The starting design is a 72-residue minibinder that lays two helices against CzrA, an HTH-type transcriptional repressor from Pasteurellaceae.

Target sequence: MNCHLPNSVELERTAKMFNALGDPARLKLLIHLRQGEHCVNELAELENAKIGTISARLKILFESNLVKKRRDEKYICYSLADQHVALLLDTMLAHANECISATHKESHYE

Starting binder sequence: SLKERLEDKFDESVKAFYEALRKSDDDEYLDKLNDRLLDIYLEVKDSEDDERIAEAISEMEEILNKFLAAIQ

Modelled complex:
């Protein structure tokens, strides 16, 4: 395996992505978008939040290249930027669940 | 409070943006205005600089007026 040492641009871009991920409200939006494309009004309803609040969170995610957007005539709709973002979310959520499951396991029927 | 005025103006402006999208075909112009609106809000939402917040509210009102014009 070749070890690539990131340059300063790659480090800054990566750090920006992790900073965007380091907020529970933005993580909730990404989890919704993992289930499929959603327009901004739908995300506001799902979060029981004002459309402005959701729009501001999505702006941060978009500027960090974690989501992509398209115009649906009357609304802006968002989805995960690509499969790398989906894999990252899946991996981190699975890891968190493994830690929780490991600490609460007692016995196995089989 | 000044922060309450910021939040109210921002919410009003975002709502006006989506209303303008429903009534206008110039979506690129509106999208650029909305991007600027969001950038202004994100700059000041956690700021303690009252002078900058007051300027941001005025800038948002200018953008809001452009959305309202597009609704007409």

All structures and binding outcomes here come from a structure prediction model, not from measurement.

On the binder's first helix, F10, V14, F17 and Y18 cover a patch formed by target V40, I51, G52 and I76, while L21 and R22 reach target R71 and K74. On the second, L38, Y41 and L42 lie along the target helix bearing S55, A56, K59 and I60. Binder D27 forms a salt bridge with target R71, and binder D35 and D39 pair with target K59. Each candidate is made from, and compared with, the best design so far, called the parent.

The first candidate combines L21->R and D39->M, replacing a leucine that rests on target R71 and an aspartate paired with target K59. It ranks worse and is dropped. Binder R21 hydrogen-bonds to the backbone of target D72, E73 and K74 but brings its positive charge near R71, while binder M39 only grazes K59. Repulsion, the lost salt bridge or both could be responsible.

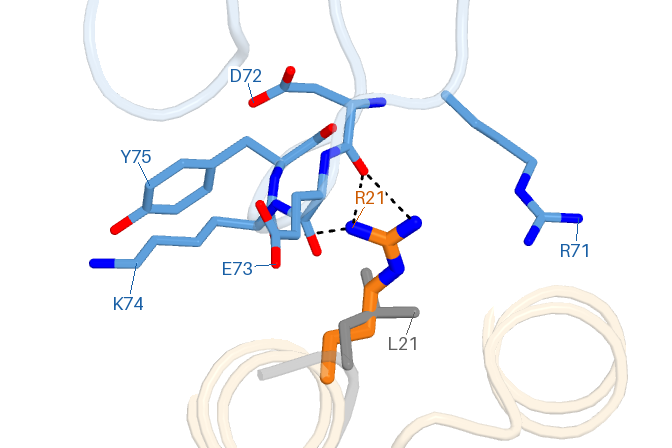
L21->R beside target R71 through Y75, with the old side chain gray, the new one orange and target residues blue. Only one of the repeated predictions is pictured each time, with dashes for its possible hydrogen bonds; the text counts only contacts that most of the models share.

Next, L42->Y changes a leucine lying against target K59 and I60. Predicted binding is greatly reduced, so the parent stays. No reliable pose emerges to supply an explanation, though the ring may simply be too bulky.

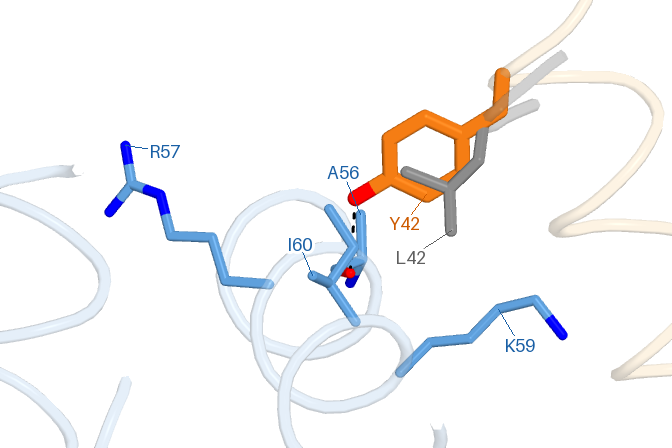
L42->Y near target A56, R57, K59 and I60.

L21->W and D39->Y put aromatic rings in place of the leucine on target R71 and the aspartate on target K59. This candidate ranks far worse and is discarded. Binder W21 touches target R71 and I76 and makes a backbone hydrogen bond with R71, while binder Y39 merely brushes target E63. Despite small gains elsewhere, the binder loses the salt bridges from positions 27 and 39 and L42's contact with target K59. The larger side chains may unsettle the fit, but their effects cannot be separated.

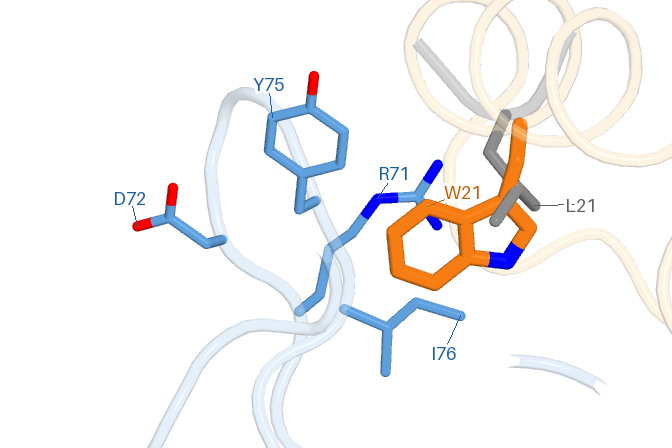
L21->W near target R71, D72, Y75 and I76, with the old binder laid onto the new pose.

Y18->F removes the hydroxyl from a ring touching target V40, I51 and I76, and D35->E lengthens an acid paired with target K59. Predicted binding is essentially unchanged, and neither is kept. Both replacements preserve those contacts, which probably explains the tie. Binder E35 also bridges to target K69, a gain perhaps offset by its nearness to the target's negative E63.

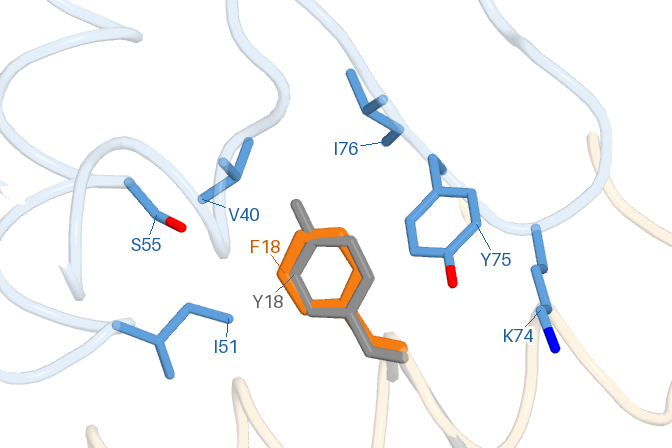
Y18->F among target V40, I51, S55 and I76.

F17->A removes a ring that leans on target I76. Predicted affinity is lower, so the phenylalanine stays. Alanine makes no lasting target contact, and binder D27 loses its salt bridge, although binder Y18 gains a hydrogen bond to target S55. Position 17 seems to need enough bulk to reach the hydrophobic isoleucine.

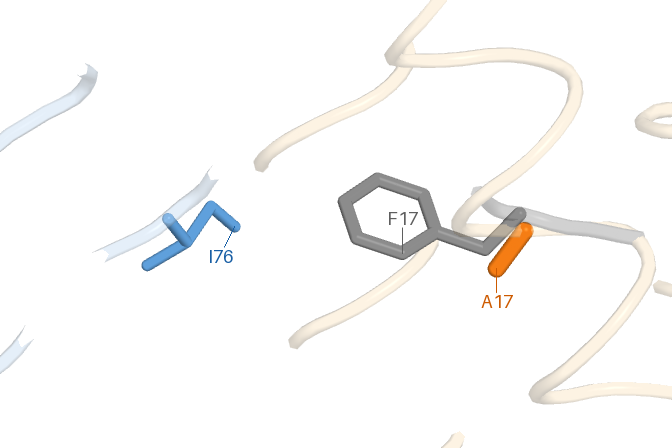
F17->A beside target I76.

D27->Y exchanges the aspartate that touches and pairs with target R71 for a neutral ring. The candidate ranks better and becomes the parent. Binder Y27 lies against target R71 and I76. Nearby, binder D31 gains a salt bridge to target K69, binder S24 a backbone hydrogen bond with R71, and binder L21 a contact with target Y75. A salt bridge must repay the cost of stripping water from its charges, and this one may have been worth less than the contacts that replace it.

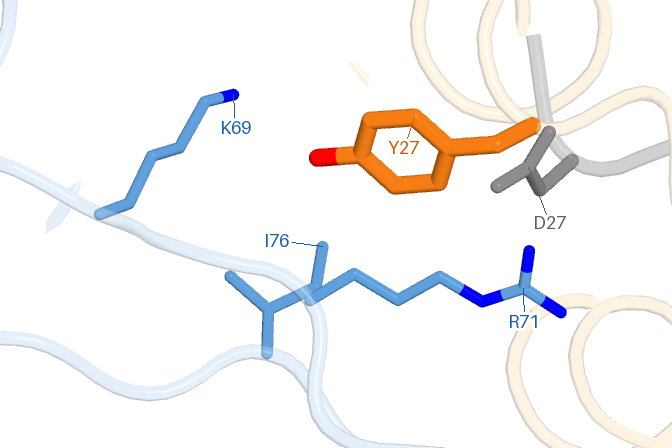
D27->Y near target K69, R71 and I76.

K15->Q neutralizes a lysine with no persistent target contact. The ranking hardly moves, and the lysine is retained. Glutamine also fails to engage the target, as expected for a position outside the interface.

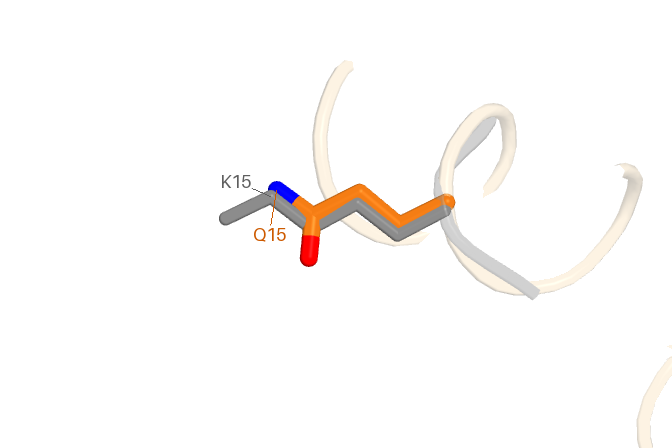
K15->Q, with no target residue close enough to draw.

L38->M swaps the leucine on target S55 and K59 for a longer, unbranched side chain. Predicted binding is reduced, and the parent stands. Methionine keeps these neighbors and adds target A56, so the contacts do not explain the loss. Leucine's shape may fit better.

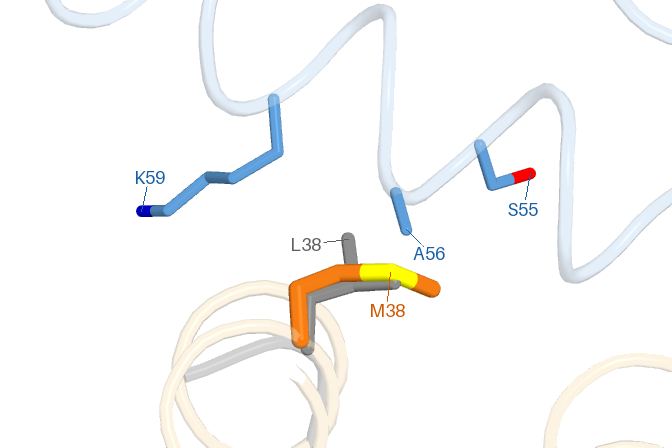
L38->M against target S55, A56 and K59.

D11->Q and F17->Y come together, changing an aspartate that just reaches target K50 and the ring on target I76. Predicted affinity is higher, and both mutations pass into the new parent. Binder Q11 rests on target K50 and G52 and hydrogen-bonds to the G52 backbone and to T53. Binder Y17 only skims target R71 and I76. Binder D31 gains a salt bridge to R71, while the binder's L21, S24 and Y27 lose their respective contacts with target Y75, R71 and I76. Glutamine's hydrogen bonds are a plausible source of the gain, but neither mutation is tested alone.

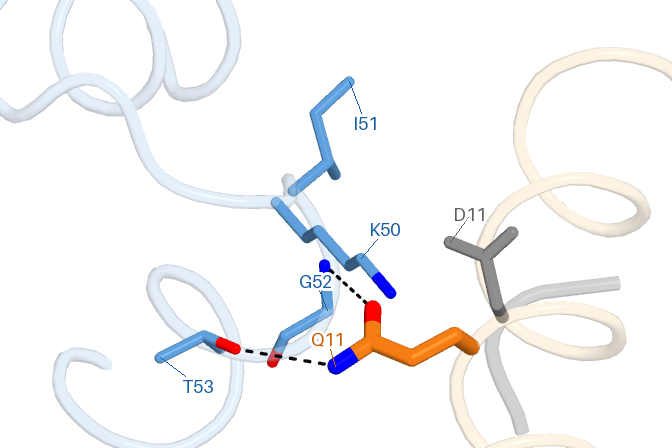
D11->Q beside target K50, I51, G52 and T53.

L42->E puts an acid in place of the leucine on target K59 and I60. Predicted affinity is much lower, and the mutation is rejected. Glutamate makes only glancing contact with target A56 and I60 and forms no salt bridge with K59. New contacts along the binder's first helix do not compensate. This spot appears to need nonpolar packing, even with a lysine close by.

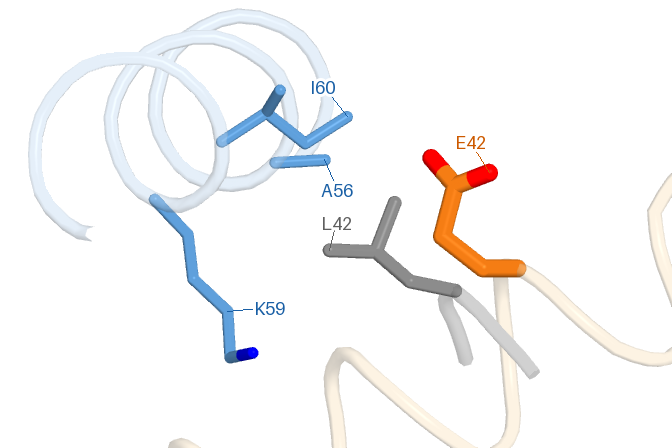
L42->E near target A56, K59 and I60.

Y27->N trades the ring, now touching target R71 and E73, for a small amide. The candidate ranks about level with the parent, which keeps its tyrosine. Asparagine touches only target R71, suggesting that the earlier gain here owes more to removing the acid than to adding a ring.

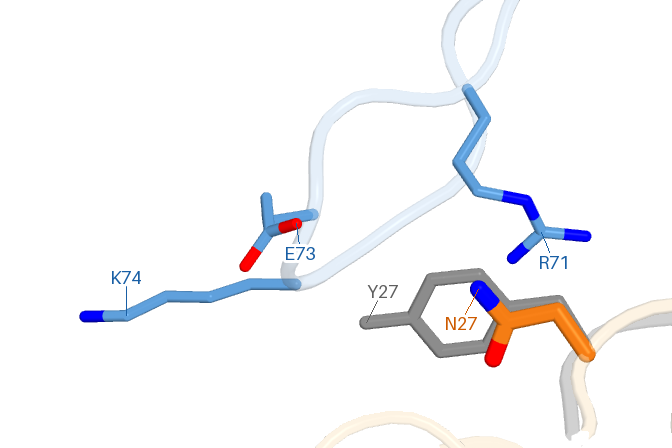
Y27->N beside target R71, E73 and K74.

L42->Y returns on the current parent, where the leucine still meets target K59 and I60. Again it ranks far worse and is dropped. Tyrosine touches target A56 and I60 and hydrogen-bonds to the A56 backbone, but it leaves K59, which also loses its salt bridge to binder D35. The ring probably disturbs the fit around that lysine.

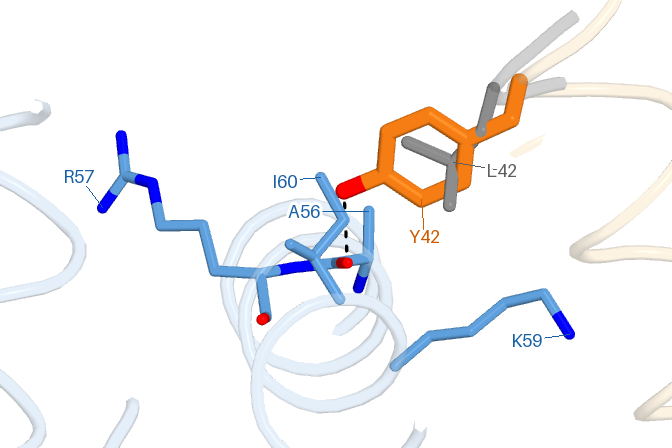
L42->Y on the current parent, near target A56, R57, K59 and I60.

L38->T shortens the leucine that now spans target S55, A56 and K59. With predicted affinity lower, the parent is retained. Threonine misses target S55, and binder L42 loses contact with K59, although the first helix gains contacts. Taken with the methionine result, this suggests that leucine's particular size and shape matter.

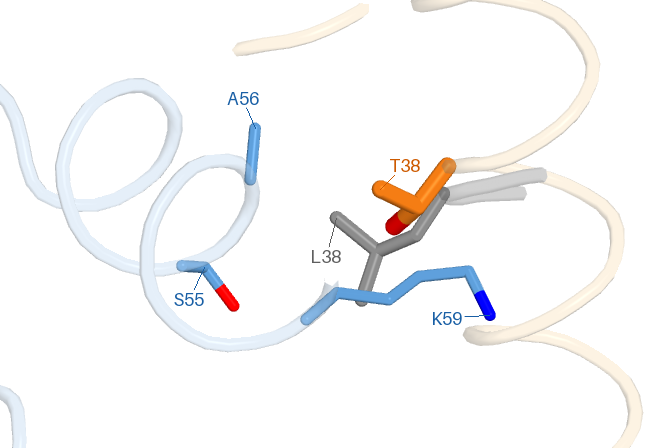
L38->T against target S55, A56 and K59.

V14->S replaces a valine on target I51 and G52 with a smaller, polar residue. Predicted binding is improved, making this the parent. Serine touches target I51, G52 and S55 only lightly, and binder Q11 no longer rests on G52. However, binder Y17 settles onto target I76, and binder Y18 hydrogen-bonds to target S55. Less bulk may let these neighbors seat better, though the same contacts appear in some poorer candidates and cannot be the whole explanation.

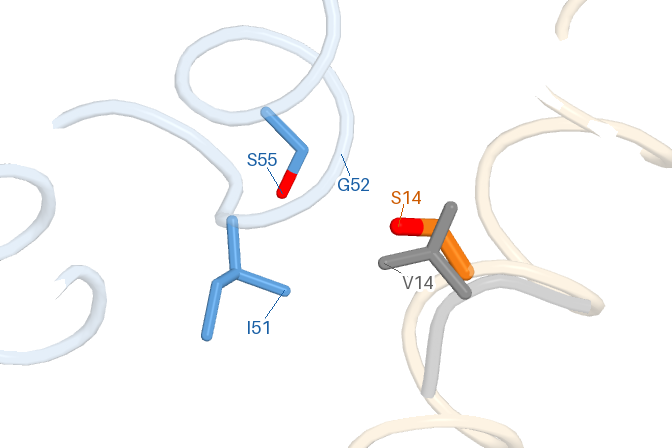
V14->S beside target I51, G52 and S55.

Y17->M and Y27->D replace the ring on target I76 and the ring now spread over target R71, E73 and K74. The pair ranks worse and is not kept. Binder M17 scarcely reaches I76, and binder D27 scarcely reaches R71, although binder L21 now meets target R71, K74 and I76. Weaker packing at position 17, the acid at position 27 or both may account for the drop.

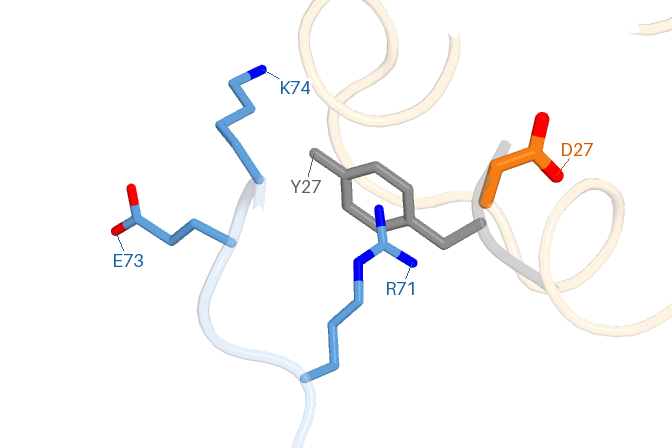
Y27->D near target R71, E73 and K74.

Y27->E changes only the tyrosine lying across target R71, E73 and K74. Predicted binding is reduced, so tyrosine remains. Glutamate touches target R71 and forms a salt bridge with it, but gives up E73 and K74. Since asparagine was tolerated, charge is the likelier problem, perhaps through the cost of shedding water or the nearness of the target's acidic E73.

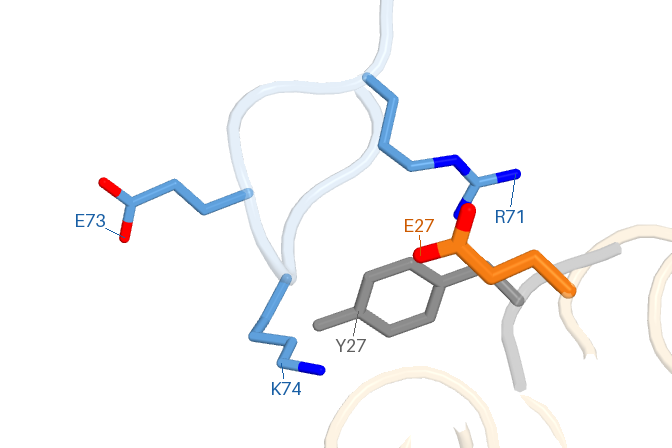
Y27->E near target R71, E73 and K74.

The best design overall carries D11->Q, V14->S, F17->Y and D27->Y. It ranks far better than the starting design, and its interface is predicted with confidence.

Final binder sequence: SLKERLEDKFQESSKAYYEALRKSDDYEYLDKLNDRLLDIYLEVKDSEDDERIAEAISEMEEILNKFLAAIQ

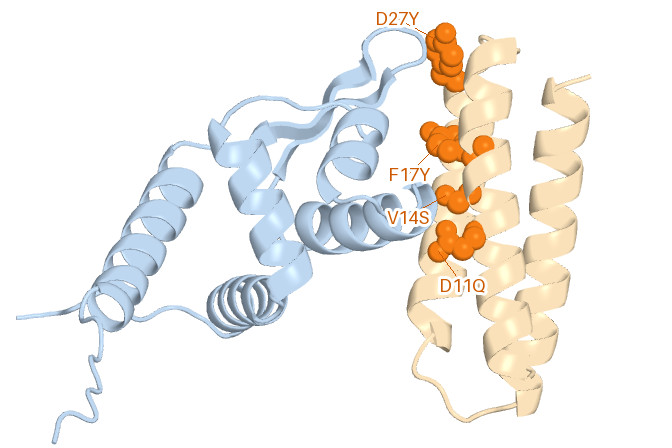
The final complex, with the target pale blue, the binder pale orange and side chains that differ from the start as orange spheres.

Against CzrA, the predictions favor leucines at binder positions 38 and 42, fitted to the target helix from S55 to I60. Position 42 is especially sensitive, with tyrosine and glutamate both very costly, while methionine and threonine are poorer choices at 38. Acids at 35 and 39 pair with target K59. Glutamate appears acceptable at 35, and both candidates lacking D39 rank lower, though each also enlarges position 21.

On the binder's first helix, the predictions favor aromatic rings at 17 and 18 over target V40, I51 and I76, a small serine at 14, and possibly a hydrogen-bonding glutamine at 11 beside target T53. Shrinking position 17 to alanine is best avoided. At binder position 27, they favor a neutral residue such as tyrosine or asparagine over an acid, leaving the salt bridge with target R71 to binder D31.